Interviewer: The target is UPF0311 protein HNR25_004484 from Actinomycetes.

Target sequence: MPLTLEYAFTVTVELGEPREVGTTYAGFRRVIPIAGGTVDGPALTGEVLPGGADWNLVRPDGAVHVWARYEIRSADGAVITVVNEGLADPAGPPGGGAARACPTHPVFEVPEGGPTWLNTAFFAGRLSLPTEPGDPVAVDVHRILAQ

Starting minibinder: MTKEERLADLRQRLRYAYAGYAVPNGLVPPESLTPEELEEEDAWYAESRALIEELKAEIAAVEAE

A model of the two together, with the target as the first chain:
């Protein structure tokens, strides 16, 4: 049986003004502040807390590496830390055009008393860029099921 | 809407708008794009920047009321 995906929730991410590092030995670095957002879905609701960022990198091979660390407060009040790592293929999607989405793998760390099922489930995310100026970045989070 | 509610709305829209600026070339390097795609990305970036400046100006105007 193949892996299956079960939609869990969407994280809508509000950003701040990027801090440009520029070209380093690792590639072109920007640090993109995370200033807030929402979490909405059948498995989790809450808000994105400010203070995190995406340590974004355009690698020398052209891949775009997303590495975001931030916190969510669930509706029940638990503070959950998130690391979301993704990679955009420099070739873009099949059929051409600019990539407007990439796969990610979010990892959660949930305190006792919160939605601790997140600690033992395994996830895939779809990070999508805005469809028009003024729309936010979104991450659609799915639980990966091997059964 | 109260002044405070208007400011909160404008500030949220500004935070959303930074997403367009933060990723101006999508998720691929520019050398992988056609000339037409590059032109579309340039227009998107220009529109995103203009939106950000407009929202900053609106916030400043409301703050001055």
């Amino acid at each position: 049986m193949p892996l299956t995906l079960e939609y869990a929730f969407t994280v809508t991410v509000e950003l701040g003004e990027p801090r440009e590092v520029g070209t380093t030995y690792a590639g072109f670095r920007r640090v993109i502040p995370i200033a807030g957002g929402t979490v909405d879905g059948p498995a989790l609701t809450g808000e994105v807390l400010p203070g995190g960022a995406d340590w974004n990198l355009v690698r020398p091979d052209g891949a775009v590496h997303v590495w975001a660390r931030y916190e969510i407060r669930s509706a029940d009040g638990a503070v959950i830390t998130v690391v979301n790592e993704g990679l955009a293929d420099p070739a873009g999607p099949p059929g051409g055009g600019a990539a407007r989405a990439c796969p990610t793998h979010p990892v959660f760390e949930v305190p006792e008393g919160g939605p601790t099922w997140l600690n033992t489930a395994f996830f895939a995310g779809r990070l999508s860029l805005p469809t028009e100026p003024g729309d936010p970045v979104a991450v659609d989070v799915h639980r990966i099921l091997a059964q | 809407m109260t002044k405070e509610e208007r400011l909160a709305d404008l500030r949220q829209r500004l935070r959303y708008a930074y997403a367009g600026y933060a990723v101006p070339n999508g998720l691929v390097p520019p050398e992988s794009l056609t000339p037409e795609e590059l032109e579309e990305e340039d227009a998107w970036y220009a529109e995103s920047r203009a939106l950000i400046e407009e929202l900053k100006a609106e916030i400043a105007a409301v703050e001055a009321e």

Designer: All structures and binding effects here are computed predictions, not measurements.

Interviewer: The first step changes the binder's Y to R at position 21, E to T at position 41 and E to R at position 47. What happens?

Designer: This is expected to reduce affinity, so the starting design remains the baseline. Binder Y21, in the first helix, rests against target P18, and E47, in the second, against target P133. Binder E41 has no stable contact. Losing an aromatic ring against proline may matter, but the variant cannot be placed reliably.

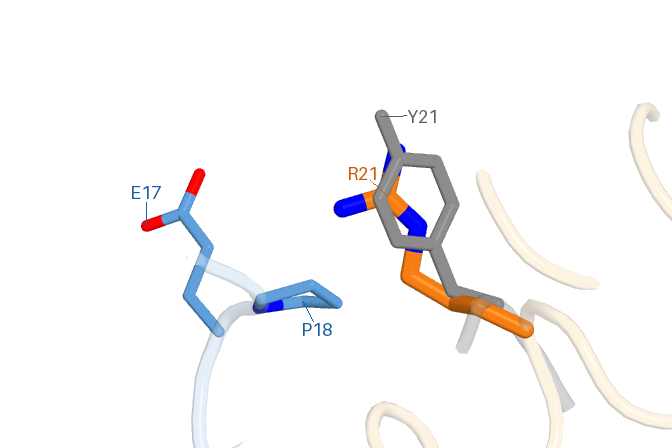
Y to R at position 21, overlaid on the earlier pose, with the old side chain gray, the new one orange and target E17 and P18 blue. The close-ups each come from a single predicted structure, whose polar contacts are dashed; the text counts only contacts that most of the models share.

Interviewer: What about Y to W at position 18 alone?

Designer: That replacement is expected to enhance affinity and joins the baseline. On the first helix, tyrosine covers target L15, G16 and E17. Tryptophan keeps those contacts and reaches P18 too, so its broader ring probably suits this stretch better.

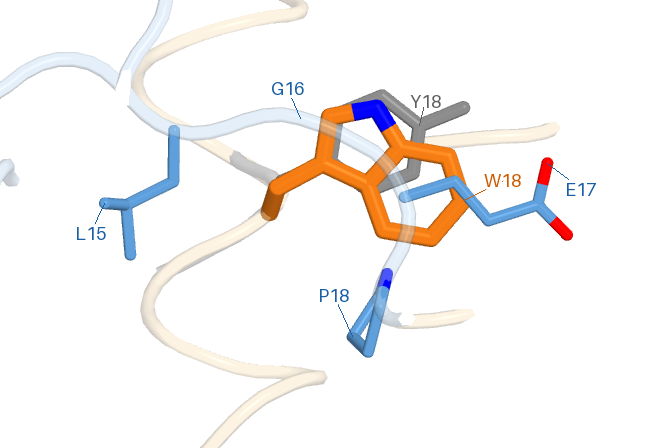
Y to W at position 18, beside target L15, G16, E17 and P18.

Interviewer: And R to K at position 15 with Y to I at position 16?

Designer: The pair is expected to reduce affinity sharply and is dropped. Binder R15 forms a salt bridge with target E14 and a backbone hydrogen bond with target L15, while binder Y16 lies against target T12, E14 and P136. Shorter side chains may cover this patch poorly, though the new contacts are uncertain.

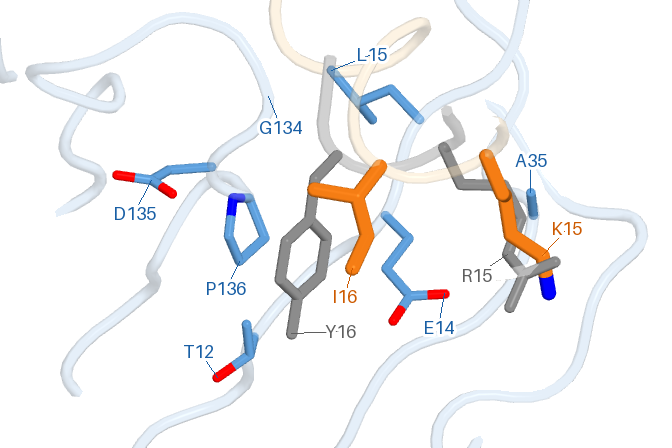
R to K at position 15 and Y to I at position 16, near target T12, E14, L15 and P136.

Interviewer: How about Y to H at position 16 with S to G at position 48?

Designer: Reduced affinity is expected, and the baseline stands. Histidine offers target T12, E14 and P136 a smaller ring, and glycine could loosen the second helix where serine grazes target P133. Without a dependable pose, both explanations are tentative.

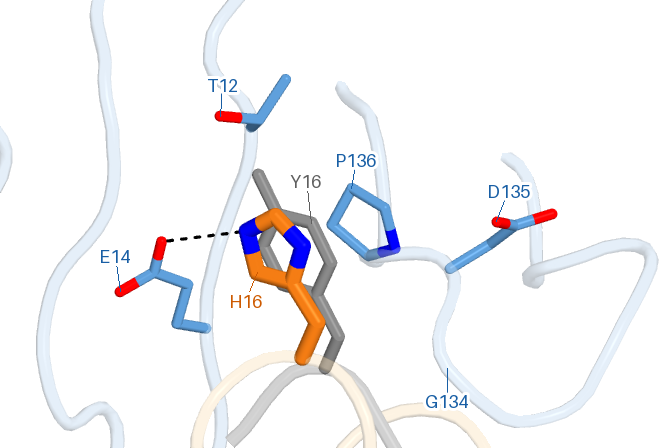
Y to H at position 16, near target T12, E14 and P136.

Interviewer: Next come R to I at position 15, P to E at position 24 and L to A at position 27.

Designer: They are expected to reduce affinity greatly, so none stays. Binder L27 nestles among target residues including V64, A88 and L129, a space alanine would probably underfill. Isoleucine cannot form the salt bridge to target E14, while binder P24 has no steady contact to lose. The variant's placement is unresolved.

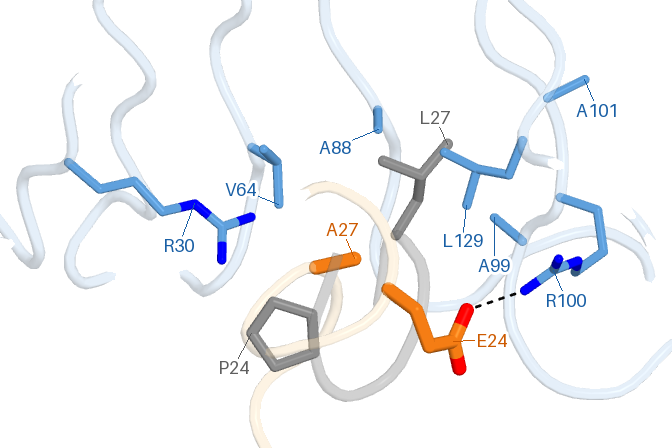
L to A at position 27 and P to E at position 24, near target V64, A88, R100 and L129.

Interviewer: What of R to K at position 15, A to S at position 19 and E to K at position 37?

Designer: This step is expected to reduce affinity and is set aside. Binder A19 touches target P130 and P136, nonpolar neighbors that may not suit a hydroxyl. Binder E37 hydrogen-bonds to the backbone of target G97, which lysine may not reproduce. No clear pose emerges to show which matters.

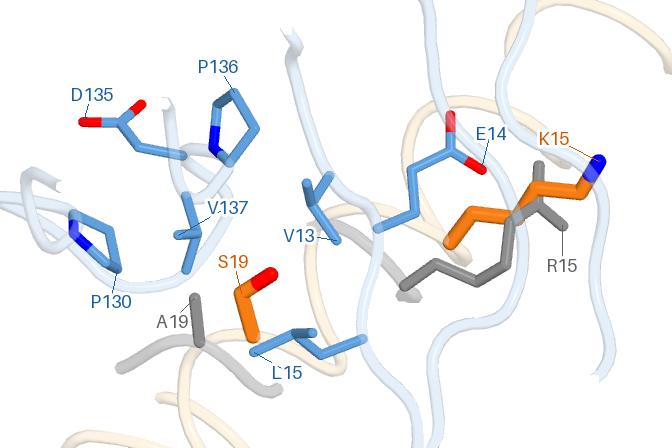
A to S at position 19 and R to K at position 15, near target E14, P130 and P136.

Interviewer: Suppose we take Y to N at position 16, W to R at position 18 and L to F at position 27?

Designer: The expectation is reduced affinity, leaving the baseline unchanged. The binder loses the rings lying along target T12 to P18, and phenylalanine may fit poorly in leucine's place beside target L129. That reasoning rests on the old contacts, since the new ones are unclear.

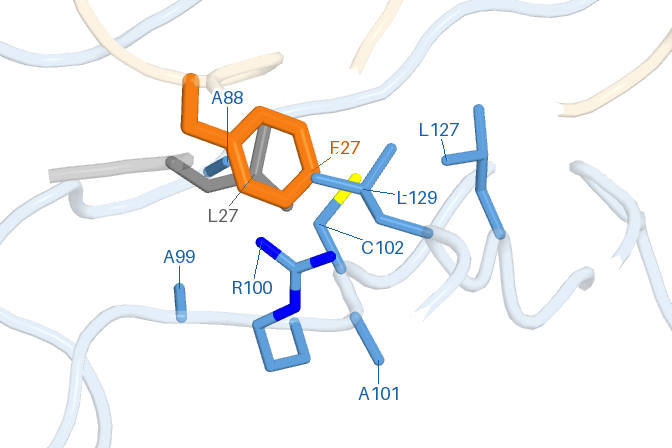
L to F at position 27, near target A88, R100 and L129.

Interviewer: What does P to R at position 24 do alone?

Designer: It is expected to enhance affinity and is carried forward. Unlike proline, arginine rests on target L129 and hydrogen-bonds to the P130 backbone, apparently outweighing the like charge of target R100 nearby. Removing proline may also relax the first helix. Binder A19 trades target P136 for V137, and binder V23 gains target L127 and V137, while binder W18 and Y21 lose target L15 and P18, respectively.

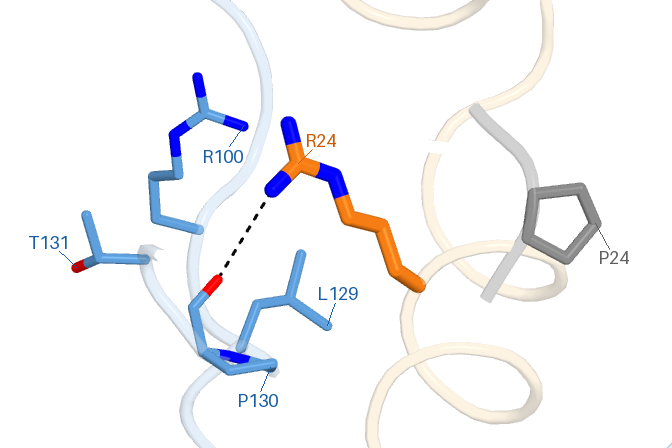
P to R at position 24, with the old binder overlaid on the new pose, near target R100, L129 and P130.

Interviewer: Then A to F at position 17, R to K at position 24 and L to I at position 51?

Designer: A large reduction in affinity is expected, so all are discarded. Binder A17 just brushes target G134, where phenylalanine might crowd. Lysine may miss arginine's bond to target P130, and isoleucine reshapes a contact with target P133. The pose is too uncertain to separate these possibilities.

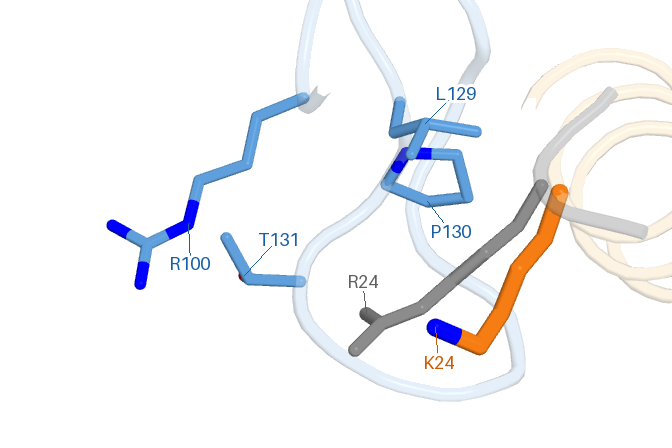
R to K at position 24, near target R100, L129 and P130.

Interviewer: How do A to I at position 19, V to L at position 28 and E to M at position 47 fare?

Designer: They are expected to reduce affinity substantially, and the baseline holds. Binder A19 sits against target L15 and V137, possibly with no room for isoleucine. But the binder's loop residue V28 skims target L129 and its E47 meets target P133, so with no reliable new pose the cause stays open.

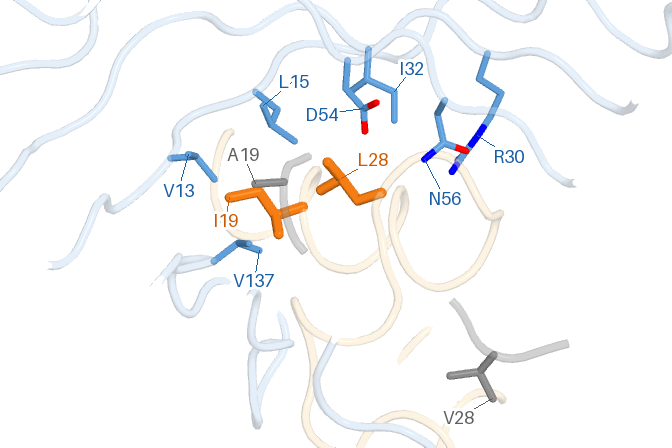
A to I at position 19 and V to L at position 28, overlaid on the earlier pose, near target L15, R30, I32 and V137.

Interviewer: And E to F at position 47 by itself?

Designer: It is expected to reduce affinity, so glutamate stays. Phenylalanine still touches target P133 and removes a negative charge near target E132. The contacts do not explain the loss.

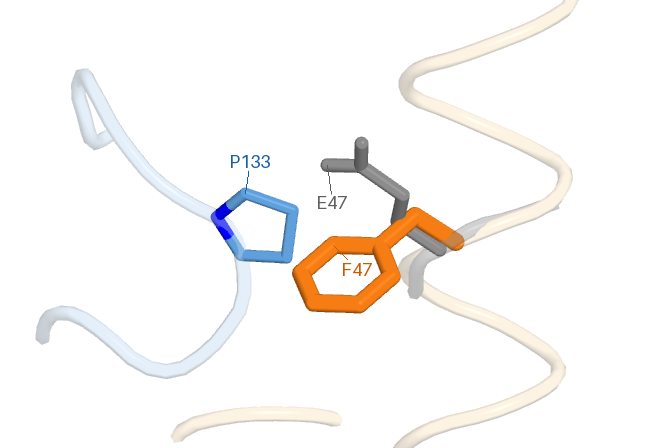
E to F at position 47, beside target P133.

Interviewer: What about R to H at position 15 with E to R at position 47?

Designer: Enhanced affinity is expected, and both enter the baseline. Binder R47 turns repulsion from target E132 into a salt bridge, a plausible gain, although it also appears in the unfavorable first step. Binder H15 gives up the salt bridge to target E14 but still touches E14 and A35 and keeps the backbone bond to L15. Neither replacement is tested alone.

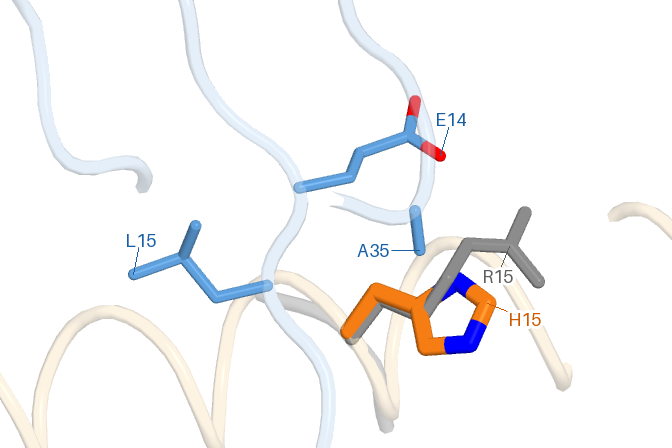
R to H at position 15, beside target E14, L15 and A35.

Interviewer: Next are P to R at position 29 and S to A at position 48.

Designer: Together they are expected to enhance affinity, and both are kept. In the binder's loop, a faint contact with target P90 gives way to faint ones with V58 and V64. Binder A48 meets target P133 as serine does and may steady the second helix. The contacts alone explain little.

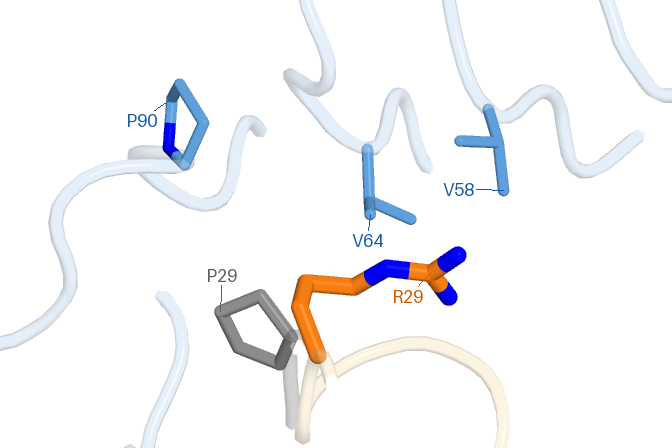
P to R at position 29, near target V58, V64 and P90.

Interviewer: What follows from Q to F at position 12, A to D at position 48 and K to Y at position 56?

Designer: This step is expected to reduce affinity markedly and is not retained. Phenylalanine cannot make binder Q12's hydrogen bond to target E14, and aspartate puts a charge where alanine meets target P133. Either could hurt, whereas binder K56 has no lasting contact. How the variant sits is uncertain.

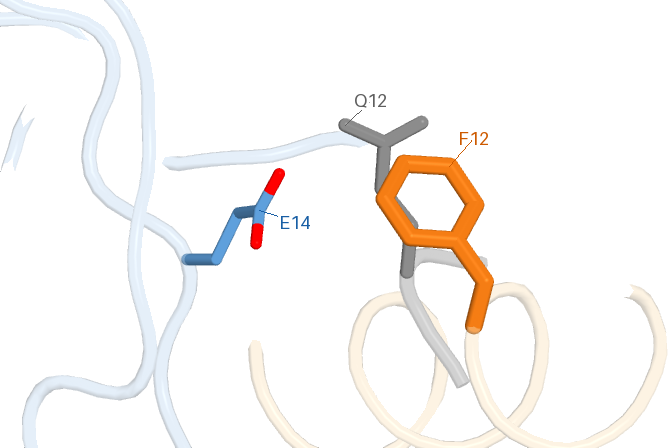
Q to F at position 12, near target E14.

Interviewer: And Q to N at position 12 with H to F at position 15?

Designer: Greatly reduced affinity is expected, so the baseline stays. Both existing residues touch target E14. Asparagine may be too short to bond with it, and phenylalanine offers it no polar group, though there is no trustworthy pose to check.

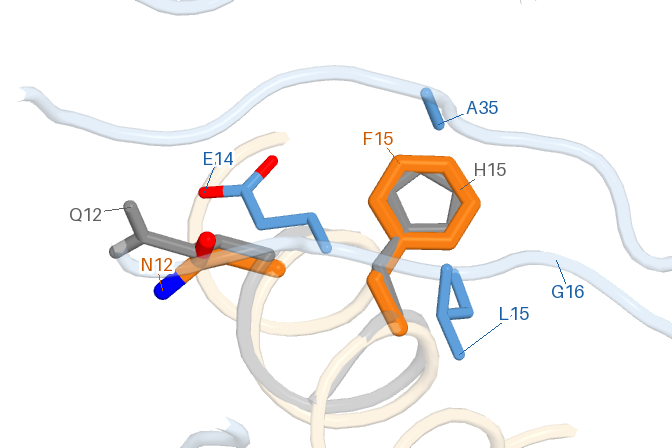
Q to N at position 12 and H to F at position 15, near target E14, L15 and A35.

Interviewer: How about A to R at position 8, V to M at position 23 and V to I at position 28?

Designer: These are expected to enhance affinity and make the new baseline. Binder M23 keeps target L127 and V137 and exchanges L129 for L15, while binder I28 firms up light contacts with target A98 and L129. Binder Y16 also gains target V13, and binder A22 gains target P18. Fuller nonpolar packing seems the likely reason, as position 8 has no steady contact either way.

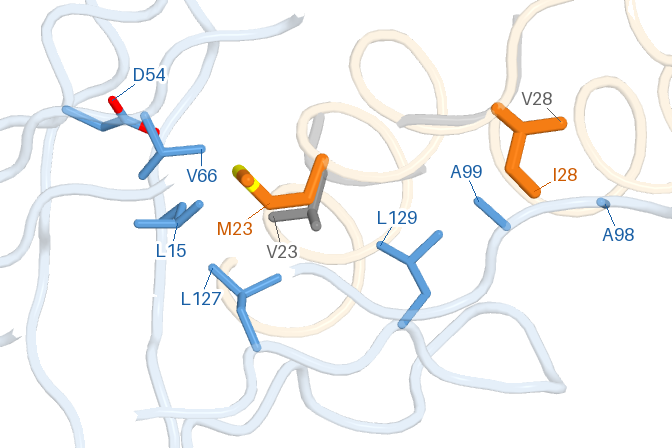
V to M at position 23 and V to I at position 28, near target L15, A98, L127 and L129.

Interviewer: What about Q to R at position 12, G to A at position 26 and Y to L at position 45?

Designer: The set is expected to enhance affinity and is adopted. Binder R12 replaces a hydrogen bond to target E14 with a salt bridge. Binder A26 adds glancing contacts with target N56 and V58 and may stiffen the helix, while position 45 stays off the interface. Binder L27 and R29 settle against target V64, though R29 nears the like charge of target R30. Binder A22 loses its bond to R30, and L27 leaves target C102. No single replacement can take the credit.

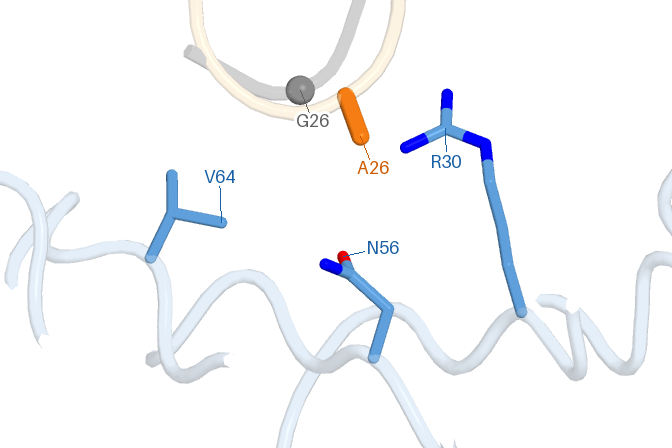
G to A at position 26, near target R30, N56 and V64.

Interviewer: Which design is best overall?

Designer: This last baseline, which is expected to enhance affinity greatly over the start and has a confidently predicted interface.

Final sequence: MTKEERLRDLRRRLHYAWAGYAMRNALIRPESLTPEELEEEDAWLARARALIEELKAEIAAVEAE

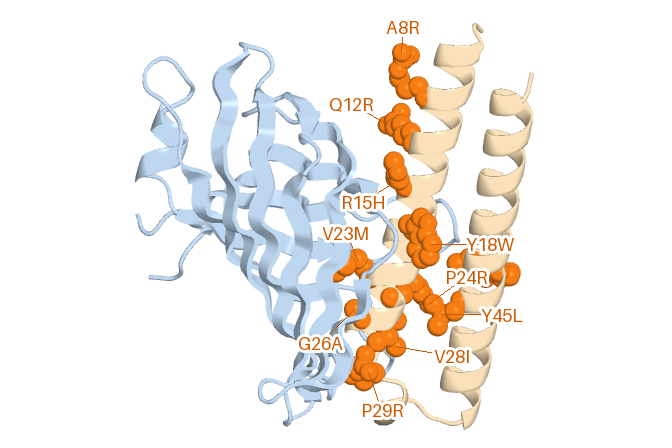
The whole final complex, with the target pale blue, the binder pale orange and side chains that differ from the start as orange spheres.

Interviewer: What does this target want from a binder?

Designer: The predictions favor a first helix with aromatic rings along target T12 to P18, namely Y16 and W18. They favor small alanines at binder positions 19 and 22, and larger nonpolar M23, L27 and I28 against the patch formed by target L15, V64, L127, L129 and V137. From the second helix, W44, A48 and L51 gather around target P133.

For polar contacts, they favor arginines at binder positions 12 and 47 facing target E14 and E132, and another at 24 reaching the backbone of target P130. Binder position 15 holds a backbone bond to target L15 with either histidine or arginine. Only W18 and R24 show their predicted benefit as lone replacements.

The predictions disfavor phenylalanine at binder position 47. They also disfavor combinations that shrink Y16, enlarge A19, replace L27, put lysine or a nonpolar residue at 15, or put glycine or aspartate at 48, although none of those effects is isolated.